The target is a bacterial DinB superfamily protein.

Target sequence: MSVSAHLAKHIRAVHFGGNWTSINLKDLLFDVTWQEATTKVQNLNTILALTYHVSYYVTGVLEVFQNRPLEIRDKFSYNHPSISSGADWRHMLDTIYKNAETLAQHIEAIPESQIWEDFVDAKYGNYFSNINGIIEHTHYHLGQIAVIKKLLRTNNS

Starting minibinder: SAEELAQQLRDLFEEAIEDNDPAFFKAALLGLRGLGEDEEISPEEAEEIRRAAMKDLPESWLDLLNQ

All structures and binding effects here are computed; none are measured.

The first mutant is Leu9→Phe + Ala27→Asn. The binder's Leu9 grazes target Val147, and its Ala27 rests on target Ile23. This variant is predicted to be a far weaker binder than the start, which remains the working design. It has no reliable bound structure, so neither swap can be singled out.

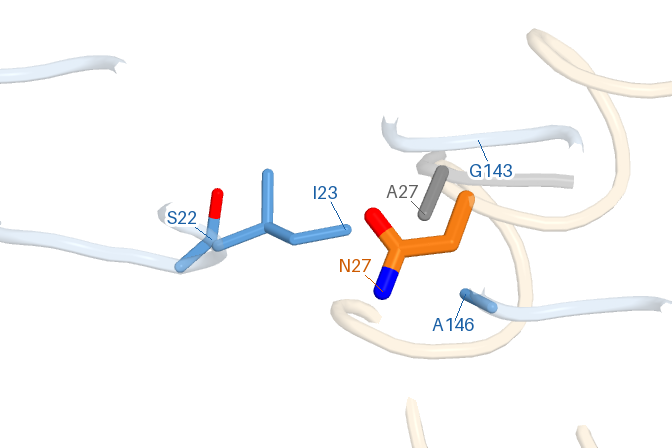
Ala27→Asn near target Ile23 and Ala146, with the old side chain gray, the new one orange and target residues blue. Dashes in these pictures mark polar contacts in a single prediction; a bond that most other predictions lack is treated as absent in the text.

Next comes Glu4→Arg + Phe24→Leu + Glu37→Phe + Leu65→Phe. Glu4 meets target Gln42, Phe24 covers target Ala146, Val147 and Lys150, Glu37 hydrogen-bonds to target His141, and Leu65 has no lasting contact. When you put these in, predicted affinity falls sharply. The binding mode is uncertain, but leucine may cover less of Phe24's patch.

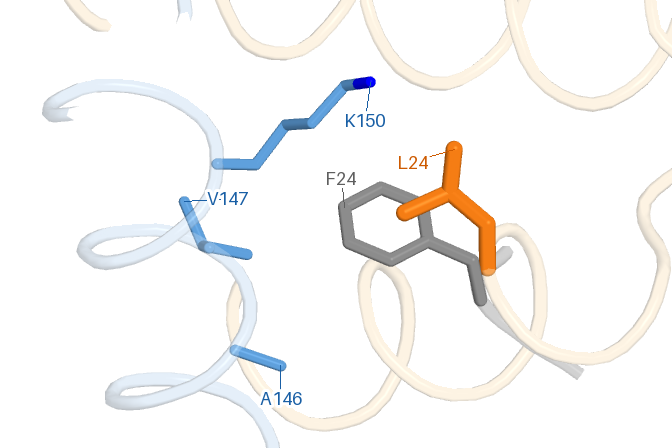
Phe24→Leu beside target Ala146, Val147 and Lys150.

Gly31→Gln changes a spot where the binder's second helix skims target Tyr140, Gly143 and Gln144. In this model, the swap appears to leave the binder much worse at binding. No convincing complex forms, probably because so close an approach leaves no room for a side chain.

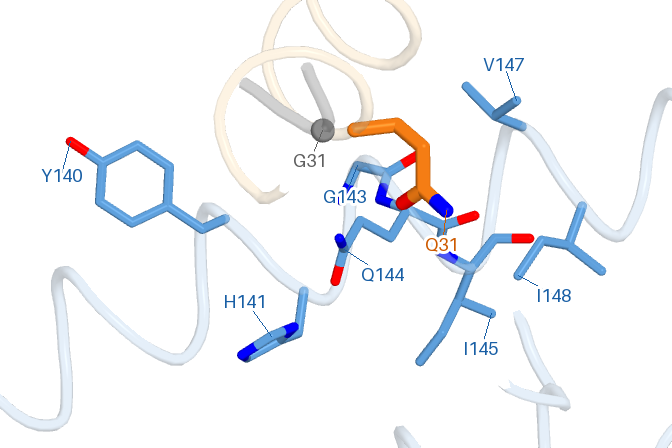
Gly31→Gln, overlaid on the earlier pose, near target Tyr140, Gly143 and Gln144.

In Ala23→Glu + Ala28→Ile + Glu37→Leu + Glu40→Tyr, the original alanines brush target Ser22 and Val147, while the loop glutamates bond to target His141 and Lys40. The short version: likely worse binding. The new contacts are unclear; lost polar pairings or crowding could be responsible.

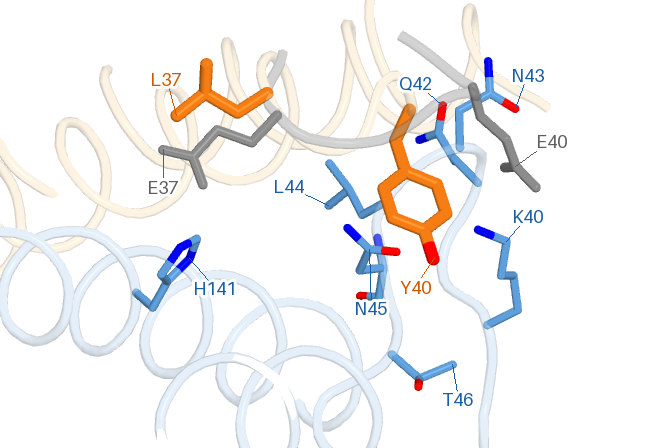
Glu37→Leu + Glu40→Tyr, overlaid on the earlier pose, near target His141 and Lys40.

Leu9→Pro + Glu15→Lys + Gly31→Lys + Glu37→Met revisits three positions and adds Glu15, which forms a salt bridge with target Lys150. This variant is a far weaker binder in the prediction, with no dependable placement. Proline may disrupt the first helix, Lys15 may repel target Lys150, and Lys31 may not fit.

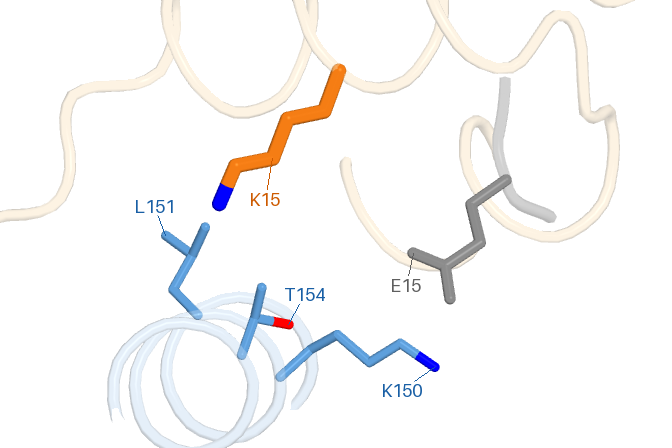
Glu15→Lys, overlaid on the earlier pose, near target Lys150.

Glu4→Ser + Glu37→Ser shortens the side chains that reach target Gln42 and His141. When you make both swaps, predicted affinity roughly holds, and neither is kept. Ser4 only grazes the target, Ser37 loses steady contact, and binder Gln8 drops its hydrogen bond to target Gln42. These polar contacts seem expendable, perhaps because water can replace them.

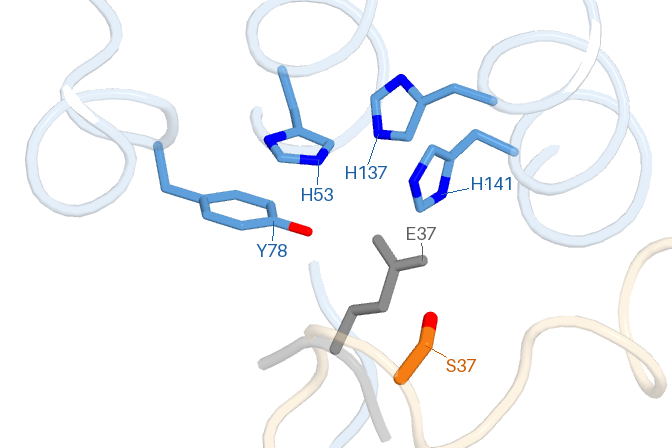
Glu37→Ser near target His137 and His141.

Arg33→Tyr replaces a second-helix residue lying against target Tyr140. In this model, it appears to leave the binder worse at binding. Tyr33 makes no lasting contact, suggesting that a rigid ring cannot follow the path of arginine's flexible chain.

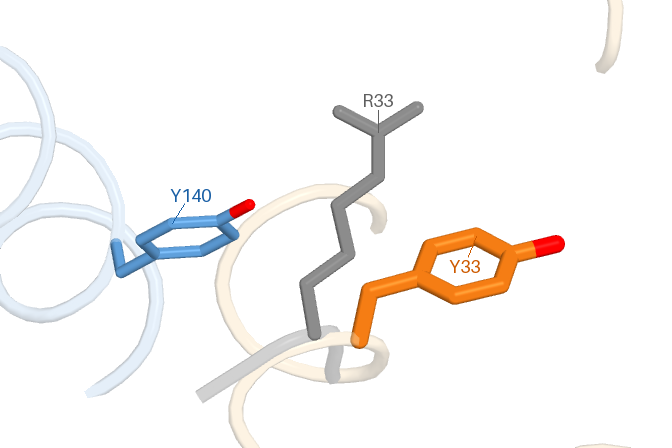
Arg33→Tyr near target Tyr140.

Ala27→Leu + Glu37→Asp alters the partners of target Ile23 and His141. The short version: likely little change, so the working design stays. Leu27 keeps Ile23 and also reaches target Gly143 and Ala146, while Asp37 hydrogen-bonds to target Tyr140 instead. Binder Phe24 slips off target Val147, which may offset the added packing.

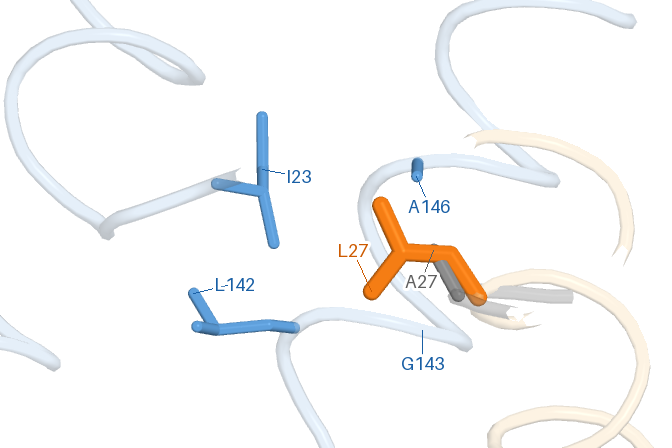
Ala27→Leu among target Ile23, Gly143 and Ala146.

Phe24→Val + Leu30→Tyr + Arg33→Leu + Gly34→Val resurfaces the second helix. Alongside the Phe24 and Arg33 contacts, Leu30 leans on target His139 and Gly34's backbone hydrogen-bonds to target Gln144. This variant is expected to bind far more weakly than the working design. It cannot be placed reliably, though less coverage at position 24 and valine's poor helix-forming tendency are plausible costs.

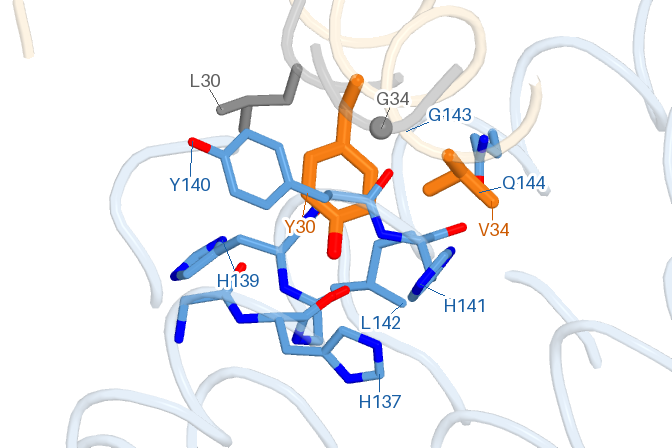
Leu30→Tyr + Gly34→Val, overlaid on the earlier pose, near target His139, Tyr140 and Gln144.

Ala27→Leu now appears alone, again opposite target Ile23. When you put it in, computed affinity stays about level, and alanine is retained. Leucine again adds target Gly143 and Ala146, but Phe24 loses target Val147 and Arg33 loses target Tyr140. The extra bulk seems to trade some contacts for others.

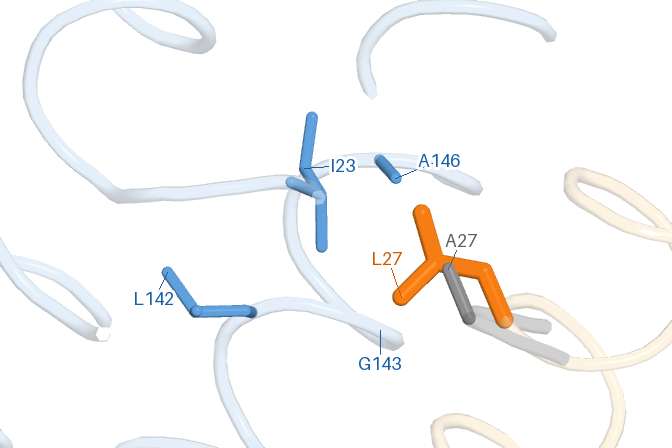
Ala27→Leu beside target Ile23, Leu142, Gly143 and Ala146.

Leu9→Ile reshapes the first-helix side chain that grazes target Val147. In this model, it appears to leave the binder better at binding, and the mutant becomes the working design. Ile9 touches Val147 just as lightly, and Glu15's salt bridge to target Lys150 disappears, so the contacts don't explain the gain.

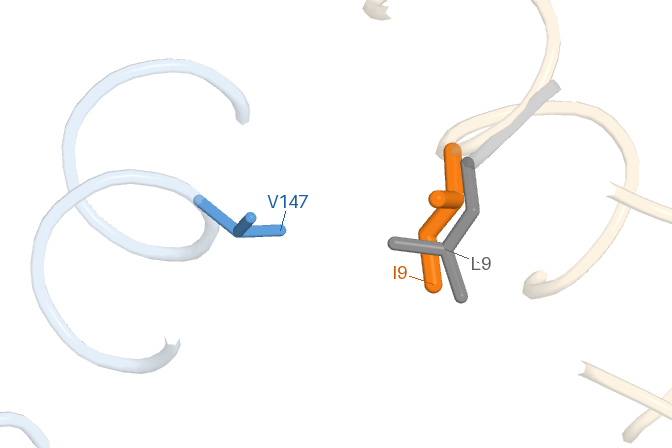
Leu9→Ile beside target Val147.

Phe24→Glu + Gly31→Leu replaces the ring over target Ala146, Val147 and Lys150, plus the glycine whose backbone now hydrogen-bonds to target Gln144. The short version: likely much worse binding. No clear complex emerges. Charge on a largely nonpolar patch and bulk at a close approach could both hurt.

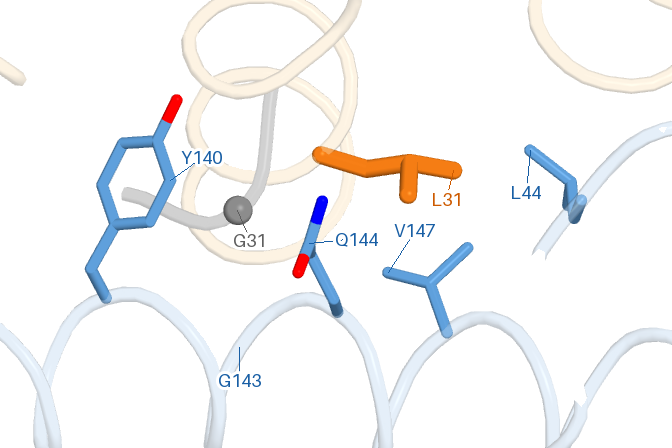
Gly31→Leu near target Tyr140, Gly143 and Gln144.

With Glu4→Leu + Gly31→Ser, the contacts involved are a light touch on target Gln42 and that same backbone bond. This variant is modelled as a far weaker binder, without a trustworthy bound structure. Even serine may be too large at position 31, although Leu4 could contribute.

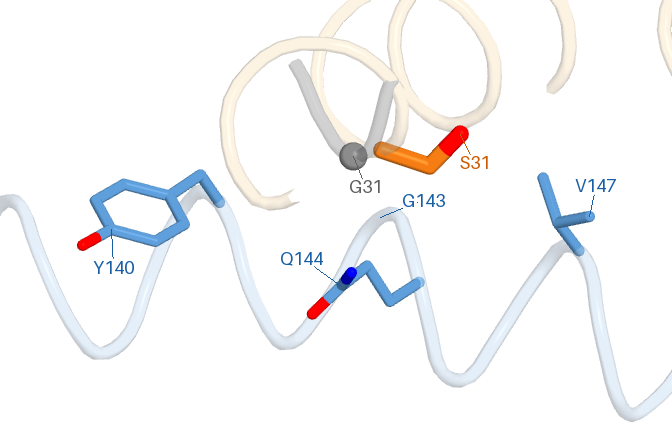
Gly31→Ser near target Gly143, Gln144 and Val147.

Next is Leu5→Asp + Ala27→Gly + Arg33→Glu + Leu35→Ala. The first three original residues sit against target Leu44, Ile23 and Tyr140 respectively, and Leu35 skims target Leu44 and Gln144. When you combine these swaps, predicted affinity drops steeply. The geometry is unresolved, but stripping away so much nonpolar surface is a likely cause.

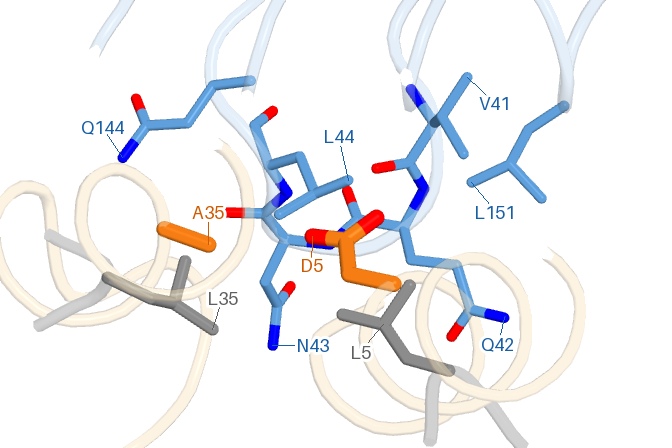
Leu5→Asp + Leu35→Ala, overlaid on the earlier pose, around target Leu44 and Gln144.

Gly34→Leu + Asp38→His changes a glycine now just brushing target Tyr140 and Gln144, and a loop aspartate that hydrogen-bonds to target Asn45 and rests on target Tyr78. In this model, the pair appears to weaken binding. Leu34 nestles against target Tyr140, His141 and Gln144, and contacts appear elsewhere, including Glu15's salt bridge. However, His38 gives up the aspartate's partners, binder Gln8 and Gly31 lose their hydrogen bonds, and Phe24 leaves target Val147. Those losses seem to outweigh the gains.

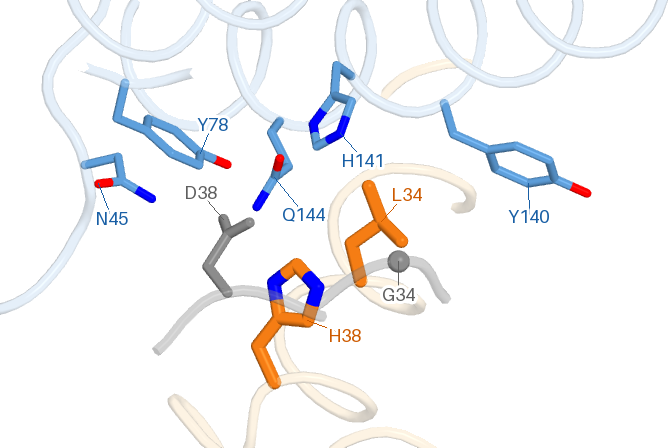
Gly34→Leu + Asp38→His near target Asn45, Tyr78, Tyr140 and Gln144.

Phe24→Gln + Arg33→Met exchanges the residues lying on the target's Val147 patch and its Tyr140. The short version: likely far worse binding. With no settled structure the cause is uncertain, but every mutant lacking Phe24 so far fares badly, which points toward the missing ring.

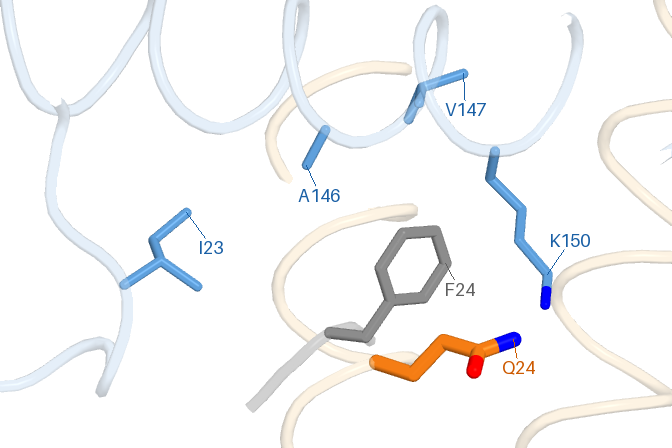
Phe24→Gln near target Ala146, Val147 and Lys150.

Leu5→Phe enlarges the first-helix residue that presses on target Leu44. This variant is predicted to be a far weaker binder than the working design. Phe5 keeps Leu44 and adds target Gln42, while binder Ile41 comes off target Asn43. The ring may displace the binder's loop, though the contacts hardly explain so large a drop.

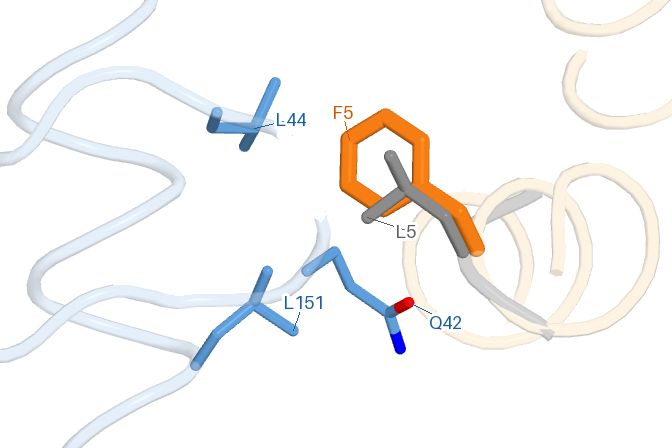
Leu5→Phe among target Gln42, Leu44 and Leu151.

Pro22→Glu + Glu40→Gln changes a second-helix proline with no regular target partner and the glutamate salt-bridged to target Lys40. When you put both in, predicted affinity rises, and they join Ile9 in the working design. Glu22 also has no steady partner, Gln40 skims target Lys40, Asn43 and Asn45, and binder Lys26 gains a hydrogen bond to the backbone of target Trp20. Removing proline may let the helix settle differently, but neither swap is tested alone.

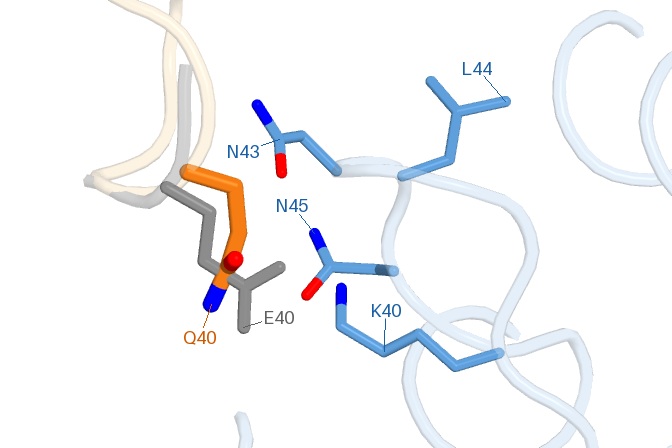
Glu40→Gln near target Lys40, Asn43 and Asn45.

In Glu4→Asp + Phe13→Leu + Lys26→His + Arg33→Met, the outgoing Glu4 grazes target Gln42, Phe13 has no lasting contact, Lys26 bonds to target Trp20, and Arg33 lies on target Tyr140. In this model, the set appears to leave the binder better at binding, and all four are kept. Asp4 and Met33 touch their partners only lightly, Leu13 and His26 have no steady ones, and binder Leu30 and Leu65 come off target Trp20. The contacts don't account for the improvement, and no single swap can claim it.

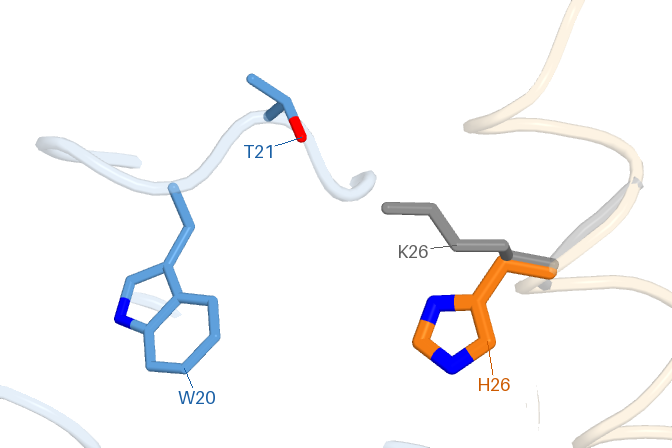
Lys26→His near target Trp20 and Thr21.

That mutant is the best design overall, predicted to bind far better than the start, with a confidently modelled interface. It carries Glu4→Asp + Leu9→Ile + Phe13→Leu + Pro22→Glu + Lys26→His + Arg33→Met + Glu40→Gln.

Final sequence: SAEDLAQQIRDLLEEAIEDNDEAFFHAALLGLMGLGEDEQISPEEAEEIRRAAMKDLPESWLDLLNQ

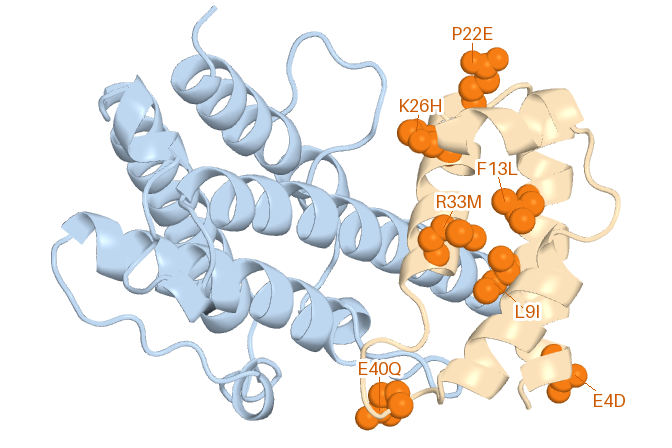
The final complex, with the target pale blue, the binder pale orange and the changed side chains as orange spheres.

Against this target, the predictions favor nonpolar side chains of well-matched size: Leu5 on target Leu44, Leu12 and Phe24 around target Val147 and Lys150, Leu30 on target Tyr140, and alanine or leucine at 27 against target Ile23. They also favor glycine at 31, whose backbone bonds to target Gln144. In the binder's loop, Asp38 bonds to target Asn45 and Ile41 rests on target Asn43, and both look worth keeping. Other polar contacts seem more negotiable: the bonds from Gln8, Glu15 and Glu37 can go without evident cost, and neutral Gln40 hydrogen-bonds to target Lys40 in the final model.

The predictions argue against a side chain at binder position 31, phenylalanine at 5, tyrosine at 33 and, on the evidence of combined swaps only, replacing Phe24. They favor leaving the central packing intact and varying the positions around it, as with isoleucine at 9, since extra contacts alone are a poor guide to better predicted binding.